# Side-chain replacements in a nanobody against riboflavin kinase

This site on riboflavin kinase from Rikenellaceae posed a mixed chemical problem. Leucine, valine and phenylalanine lay among arginines and glutamates, much of the surface on loops, so a binder had to cover nonpolar groups without stranding charges or exposed backbone. All structures and binding outcomes here were computed from modelled interfaces, and none was measured.

Target sequence: MVVEGTVTEGRRLGRELGFPTANIPVPDDFPAEDGVYEAWAETDDGARYRAMSNLGRNPSVGTTERRLETHLFGFDGTLYGRVLRVELGCRIRGERVFASLGELRAQIERDKRTILNLR

Starting nanobody (VHH): QVQLQESGGGLVQPGSSLRLSCAASGFTFSKFDMAWVRQAPGKGPEWVSSIYSDGSDAWYATSVKGRFSISRDNPSKTLYLQMNSLRPEDSAVYYCARVIYREFRSRVIYRGQGTQVTVSS

Here is the predicted structure of the unmutated complex.
Amino acid sequence: MVVEGTVTEGRRLGRELGFPTANIPVPDDFPAEDGVYEAWAETDDGARYRAMSNLGRNPSVGTTERRLETHLFGFDGTLYGRVLRVELGCRIRGERVFASLGELRAQIERDKRTILNLR
Amino acid sequence: QVQLQESGGGLVQPGSSLRLSCAASGFTFSKFDMAWVRQAPGKGPEWVSSIYSDGSDAWYATSVKGRFSISRDNPSKTLYLQMNSLRPEDSAVYYCARVIYREFRSRVIYRGQGTQVTVSS
Repeated sequence: MVVEGTVTEGRRLGRELGFPTANIPVPDDFPAEDGVYEAWAETDDGARYRAMSNLGRNPSVGTTERRLETHLFGFDGTLYGRVLRVELGCRIRGERVFASLGELRAQIERDKRTILNLR
Repeated sequence: QVQLQESGGGLVQPGSSLRLSCAASGFTFSKFDMAWVRQAPGKGPEWVSSIYSDGSDAWYATSVKGRFSISRDNPSKTLYLQMNSLRPEDSAVYYCARVIYREFRSRVIYRGQGTQVTVSS
């Protein structure tokens, strides 16, 4: 299952965690369950990266915004304004709420290990 | 029920220091990251500083970095903000806030009633 789009600026929280993300808008009716996925990302220069993606919704007044937020393993740079092609693999868990940034970081590290061990 | 009670505000001259306190109850304080948020008259809320649930690290808004220091005492369920070298633009109501996270995307804040800080000559 593939999502392609122009990357909008990632959220500041990802940078604070050391896991910057590339964000792509997704149609509300996209046929996938919200959650955290194994992924592969191809940049518009043809490079391919293992990745993890969060598919989720951010309800706002009068609208619903669905986005795919993807962290490319080993990528150092910026993707803002570039086209990114993301292939989703296995859904590894649902979204969770965390009381602390440390707990969120620890979960993301565990998710990365899970994804890398799928092969 | 969650309760956050700020104190320590006041009227001070530029260059002065103040220490704000926030007493927390109704939740397991040591499990949550905490923050200070301020709101000046006619402006929207401005994030000031946050601290990890275990107190191991903290981060600050650019406008206060190097002047303000956030700390916490988990046994006494108290959050602190040490404010040094105060400027007139620091004048605001200061709120203690509890923070939660949903993946990469959001931060949800619950806050107290606030304490007024006024810096004027």

Numbering runs sequentially along each chain, with no antibody scheme. Each round was built on, and compared with, the best design so far.

## Round 1: Y52->R and R102->W

Replacing Y52 in CDR2 with arginine and R102 in CDR3 with tryptophan left predicted affinity about the same. Neither the start nor this variant could be placed reliably on the target, so there were no contacts to compare. The start was retained.

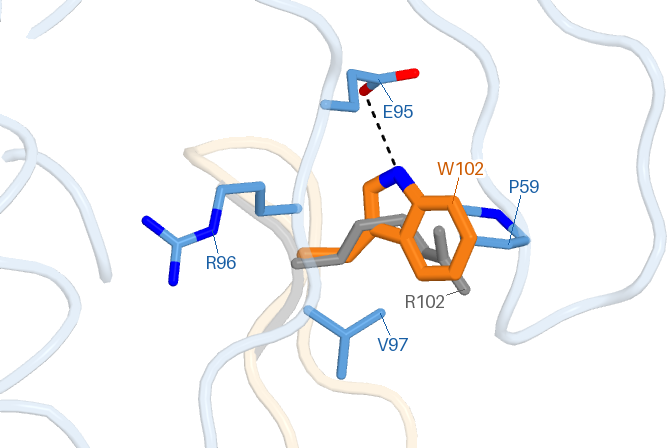
R102->W is shown near target P59, E95, R96 and V97, with the old side chain gray, the new one orange and target residues blue. Throughout, dashed lines are the polar contacts of just the one model drawn; the text counts only contacts that most of the models share.

## Round 2: E103->P and F104->N

The CDR3 pair E103->P and F104->N was disfavored by the calculation and dropped. Proline removed a charge and a backbone NH, and asparagine gave up an aromatic ring. Either loss might have mattered, but the binding geometry remained uncertain.

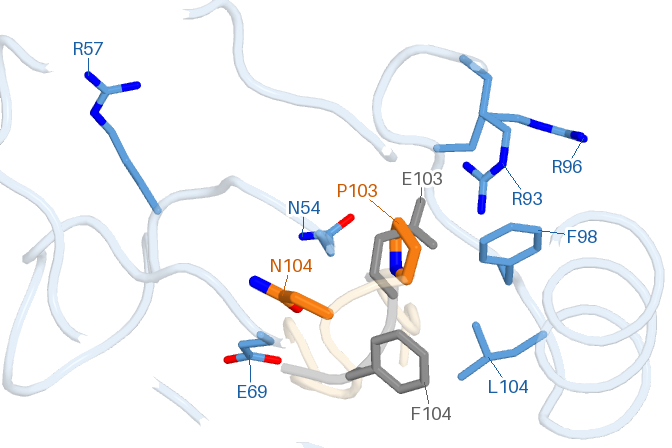
E103->P and F104->N are shown with target N54, E69, R93, R96 and F98.

## Round 3: W59->R, Y101->W and R107->T

With W59->R in CDR2 and Y101->W and R107->T in CDR3, predicted affinity was lower. No dependable complex emerged to explain the decline, and the combination was set aside.

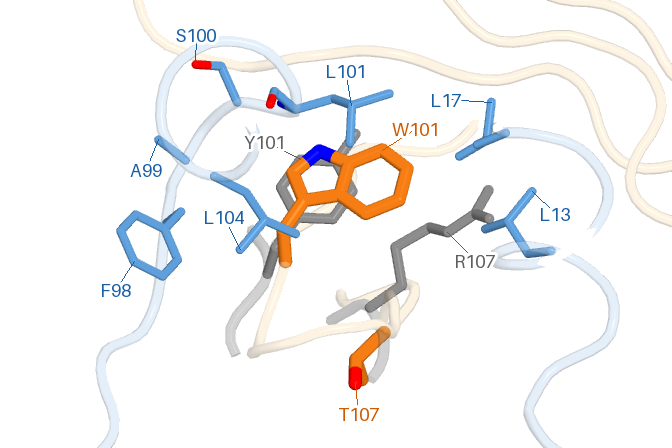
Y101->W and R107->T are shown with target L13, L17, F98, L101 and L104.

## Round 4: K31->I and D33->Q

The CDR1 replacements K31->I and D33->Q had a negative predicted effect. Both removed a charge, but without a settled pose neither could be tied to a lost interaction. The start remained the best design so far.

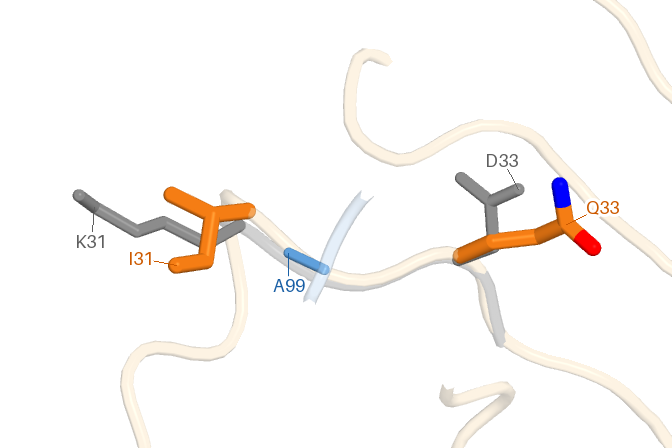
K31->I and D33->Q are shown near target A99, with the old binder laid onto the new pose.

## Round 5: W59->R

On its own, W59->R was predicted to stabilize the complex, and it was carried forward. The nanobody now took a defined position, with its new CDR2 arginine just reaching target E16. A flexible cation plausibly suited that acidic helix residue better than a bulky indole, although so light a contact was an incomplete explanation. The result also pointed to Y101->W, R107->T or both as the liability in round 3.

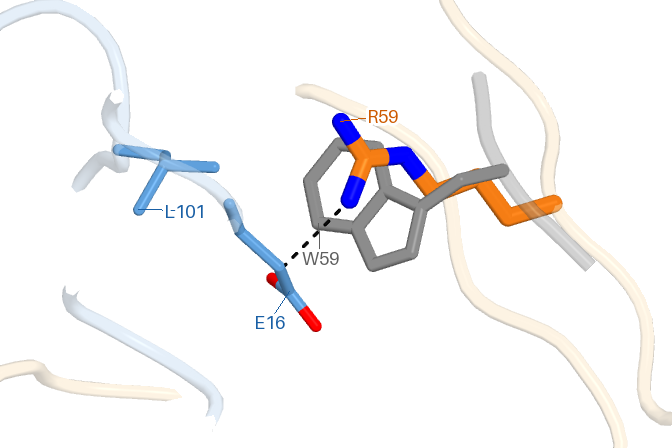
W59->R is shown with target E16 and L101.

## Round 6: F104->L and S106->P

The variant with F104->L and S106->P in CDR3 was expected to be a stronger binder, and both replacements were kept. Binder F104 had rested against target F19, T21, N54, E69 and I108, whereas the smaller leucine lay against G14 and I108. Binder S106 had grazed target N58, and proline instead met target L13.

Nearby, binder E103 gained a backbone-to-backbone hydrogen bond with target R96, and binder R105 shifted its packing from target E69 to R11. This suggested that the loop had reseated, perhaps helped by proline's rigidity, but neither replacement could be credited alone.

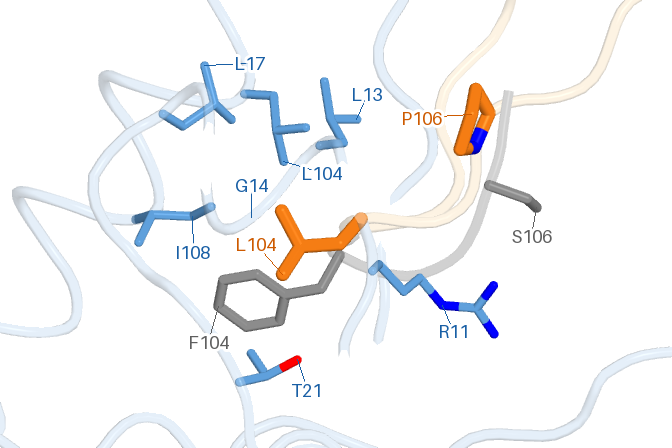
F104->L and S106->P are shown with target R11, L13, G14, T21 and I108.

## Round 7: K31->A and Y101->L

Predicted affinity was far lower with K31->A and Y101->L, and neither was kept. Binder K31 had only brushed target A99 and S100. Binder Y101 had nestled among target L13, F98, A99, S100, L101 and L104, its backbone hydrogen-bonded to that of F98. The variant lost its reliable pose. Removing the ring from this largely nonpolar patch seemed the likelier cause, though the replacements were not separated.

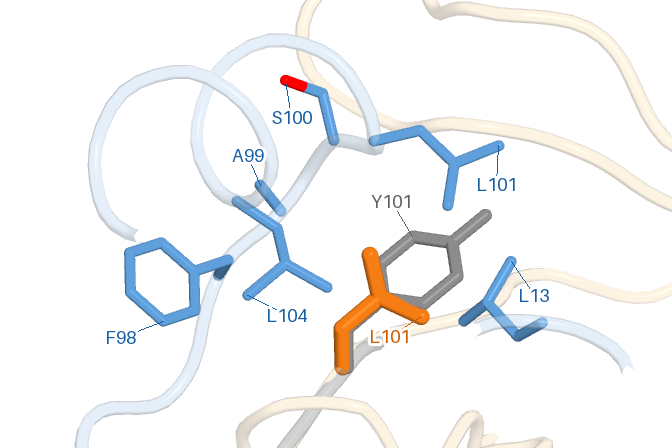
Y101->L is shown among target L13, F98, A99, S100, L101 and L104.

## Round 8: Y101->D

Y101->D alone was strongly disfavored by the calculation and was discarded. The tyrosine's extensive packing gave way to an undefined binding mode. A short carboxylate probably could not cover the target's leucines and F98, and would have been costly to bury there.

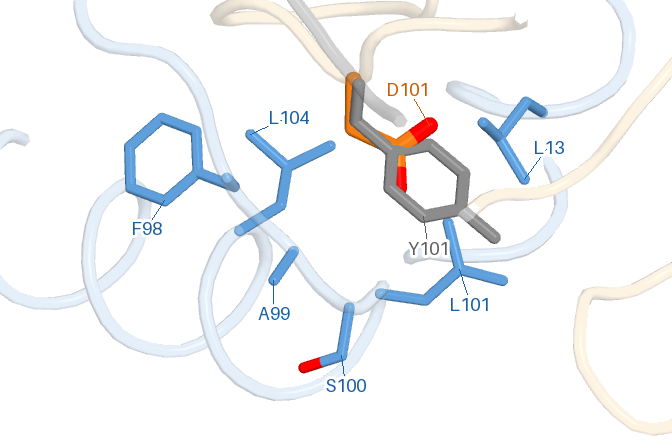
Y101->D is shown beside target L13, F98, L101 and L104.

## Round 9: D33->P, R59->K and L104->F

Together, D33->P, R59->K and L104->F had a large negative predicted effect and were rejected. In the best design so far, binder D33 hydrogen-bonded to the backbone of target A99 and L101, binder R59 now formed a salt bridge with target E16, and binder L104 touched target G14 and I108. The variant could not be docked with confidence.

Proline was the natural suspect, having neither a backbone NH nor a polar side chain. Lysine at least preserved the charge, and phenylalanine had allowed a defined pose in round 5, but their shares remained unknown.

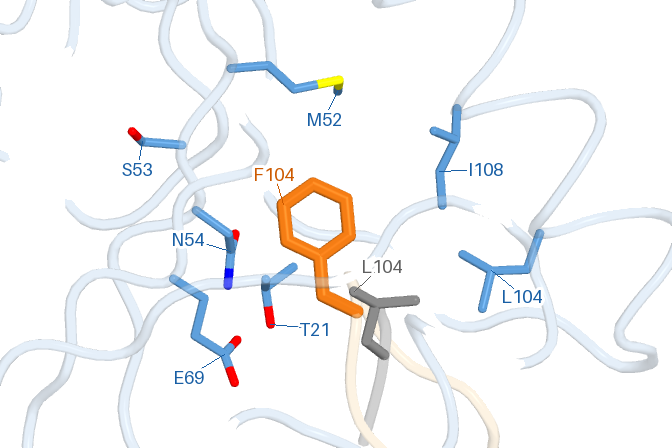
Binder L104->F is shown with target T21, N54, E69, L104 and I108.

## Round 10: I100->R

I100->R in CDR3 was expected to give a weaker binder, so isoleucine stayed. Both side chains lay against target V97, and no lost contact accounted for the decline. A branched hydrocarbon was presumably a better partner for valine than a long, charged chain.

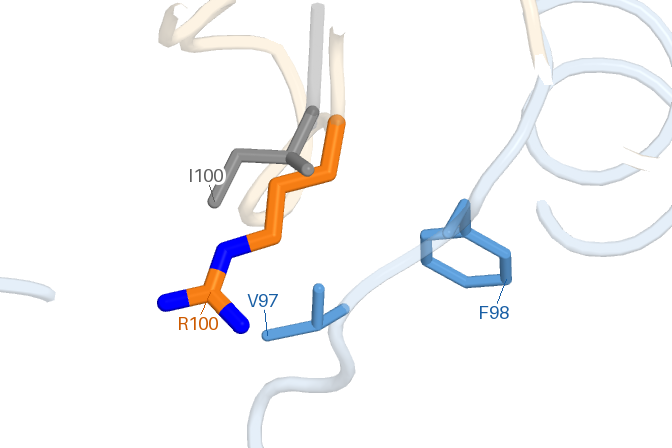
I100->R is shown with target V97 and F98.

## Round 11: D33->N

D33->N was predicted to destabilize the complex greatly and was not adopted. Binder D33 had paired backbones with target A99, packed against S100 and hydrogen-bonded to the backbone of L101. With asparagine, no trustworthy pose remained. Because the side chains are nearly the same size, the result implicated the carboxylate, which may have suited the exposed backbone NH groups where a target helix began.

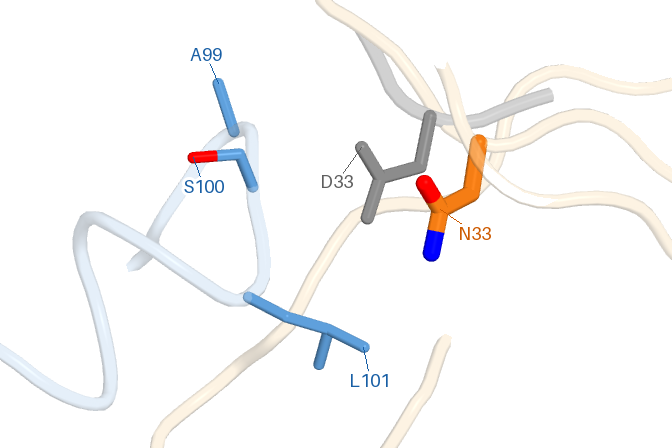
D33->N is shown with target A99, S100 and L101.

## Round 12: I109->D

The predicted effect of I109->D in CDR3 was positive, and it joined the best design so far. Neither residue made lasting contact with the target. The only new neighbor relationship put binder R59 near the similarly charged target R12, so the contacts did not explain the gain. Aspartate might have influenced the loop's shape or solvation.

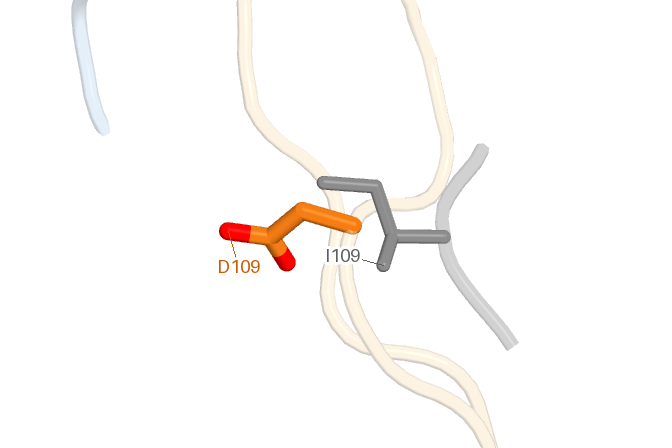
I109->D is shown with no target residue close enough to draw.

## Round 13: K31->V

K31->V lowered predicted affinity, and lysine was retained. Both residues skimmed target A99 and S100, while binder R59 moved away from target R12. Neither observation explained the loss. A flexible polar residue may simply have fitted this edge of the interface better.

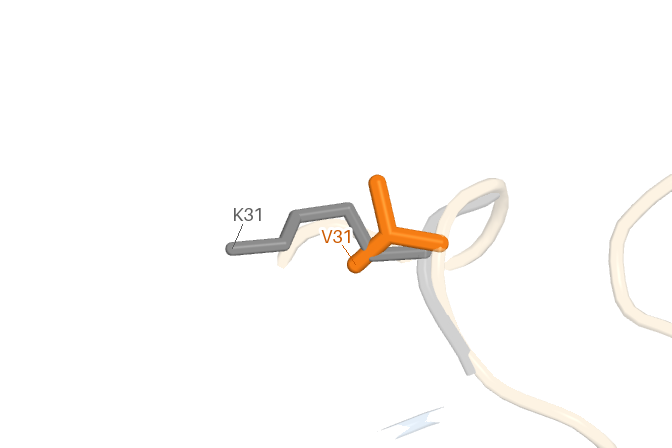
K31->V is shown without target residues, as none lay near enough to draw.

## Round 14: Y52->R and R105->F

The calculation favored Y52->R with R105->F, and both were carried forward. Binder R105 had formed a salt bridge with target E95 and hydrogen bonds to N58 and the R57 backbone, but had also pressed against the positively charged R11. Phenylalanine traded these for packing against target R11, N58 and P59, and binder L104 also reached R11.

Binder position 52 gave up its contact with target L101 and placed an arginine near target R105, an apparently unhelpful exchange. Relief of repulsion at target R11 was one possible source of the gain, but the replacements were tested together.

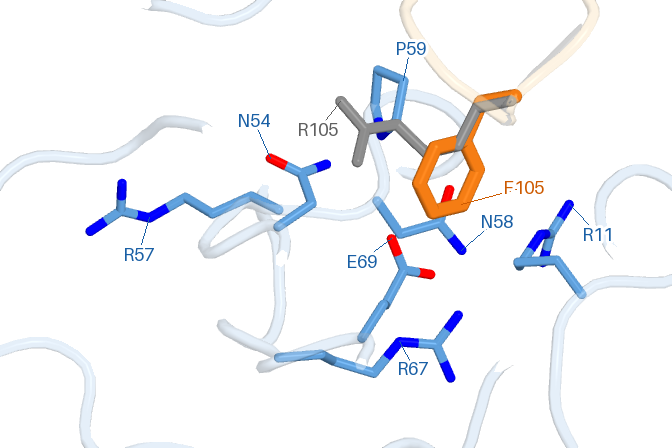
Binder R105->F is shown with target R11, R57, N58 and P59.

## Round 15: S53->D and F105->N

S53->D with F105->N had an essentially neutral predicted effect, and the best design so far stood. In CDR2, aspartate sat more closely against target S100 than serine had. Binder N105 packed against and hydrogen-bonded to target R11 but left N58 and P59, and binder L104 lost its R11 contact. Gains and losses may have cancelled.

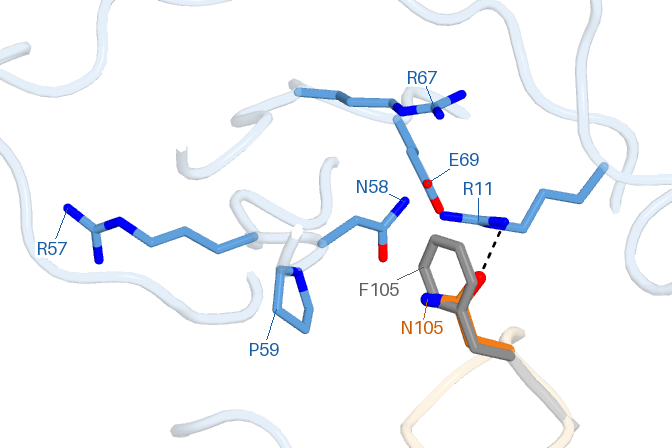
F105->N is shown with target R11, R57, N58 and P59.

## Round 16: Y101->R

With Y101->R, the nanobody was expected to be a much weaker binder, so tyrosine stayed. The ring's seat among target L13, F98, L101 and L104 was lost along with any well-defined pose. Arginine had the reach that aspartate lacked in round 8, yet fared similarly, suggesting that this patch accepted neither charge.

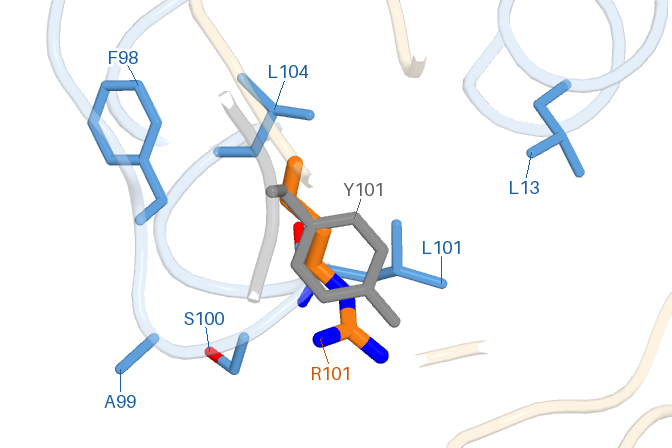
Y101->R is shown among target L13, F98, A99, S100, L101 and L104.

## Round 17: S53->N, R102->I and F105->R

Predicted affinity was higher with S53->N, R102->I and F105->R, and all three were kept. Binder N53 packed against target S100, which serine had only grazed. Binder R102 had formed a salt bridge with target E95 and leaned on V97, whereas isoleucine lightly touched R96 and V97.

The restored binder R105 took over the salt bridge with target E95 and packed against N58 and R11, despite the latter's like charge. Contact with target P59 lapsed, as did that between binder L104 and target R11. Arginine may have suited position 105 better once binder R102 no longer shared E95, which would fit round 14, but no variant isolated this.

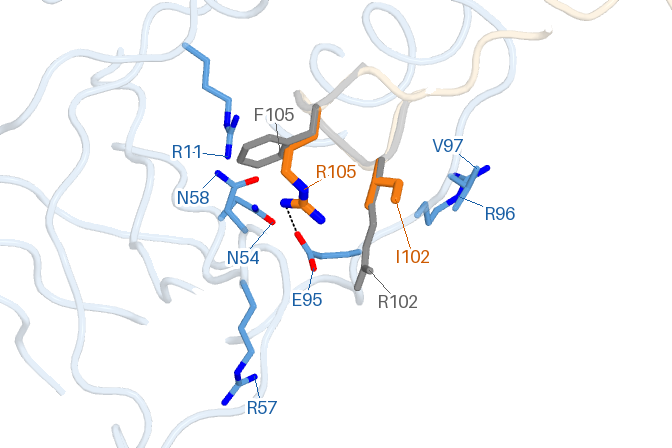
F105->R and R102->I are shown with target R11, N58, E95, R96 and V97.

## The resulting design

The round 17 variant was the best overall, with far higher predicted affinity than the start and a confidently modelled interface. It carried Y52->R, S53->N, W59->R, R102->I, F104->L, S106->P and I109->D.

Final sequence: QVQLQESGGGLVQPGSSLRLSCAASGFTFSKFDMAWVRQAPGKGPEWVSSIRNDGSDARYATSVKGRFSISRDNPSKTLYLQMNSLRPEDSAVYYCARVIYIELRPRVDYRGQGTQVTVSS

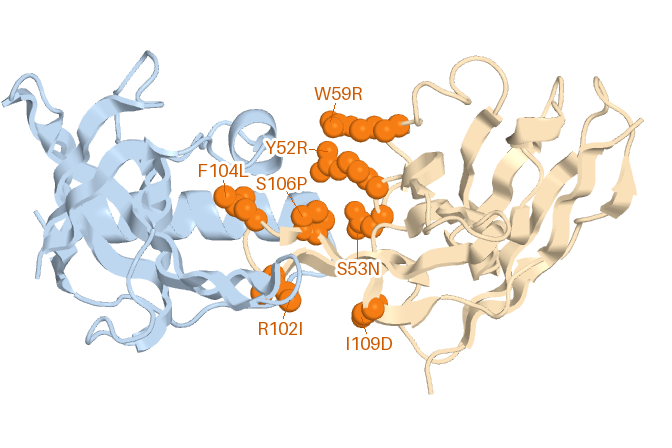
The whole final complex is shown with the target pale blue, the binder pale orange and the side chains that differ from the start as orange spheres.

## What this target wants from a binder

The predictions favored a binder anchored on the target stretch from R96 to L101. They preferred tyrosine at binder position 101, covering the nonpolar patch around target F98, and aspartate at position 33, meeting the target backbone. Every variant that altered either was disfavored, even the conservative D33->N. Alongside these, isoleucine was preferred to arginine at binder position 100, against target V97. In the final model, binder F32 lay on target A99, and binder E103 held target R93 and the R96 backbone.

Around that core, the calculation favored arginine at binder position 59, facing target E16, and leucine at 104 together with proline at 106, near target L13 and G14. It also preferred aspartate to isoleucine at binder position 109 and lysine to valine at 31, for reasons the contacts did not show. Binder positions 52, 53, 102 and 105 accepted varied chemistry but were changed only in combination, so their individual preferences remained open. The predictions argued most clearly against putting charge at binder position 101 or 100 and against removing the carboxylate at position 33.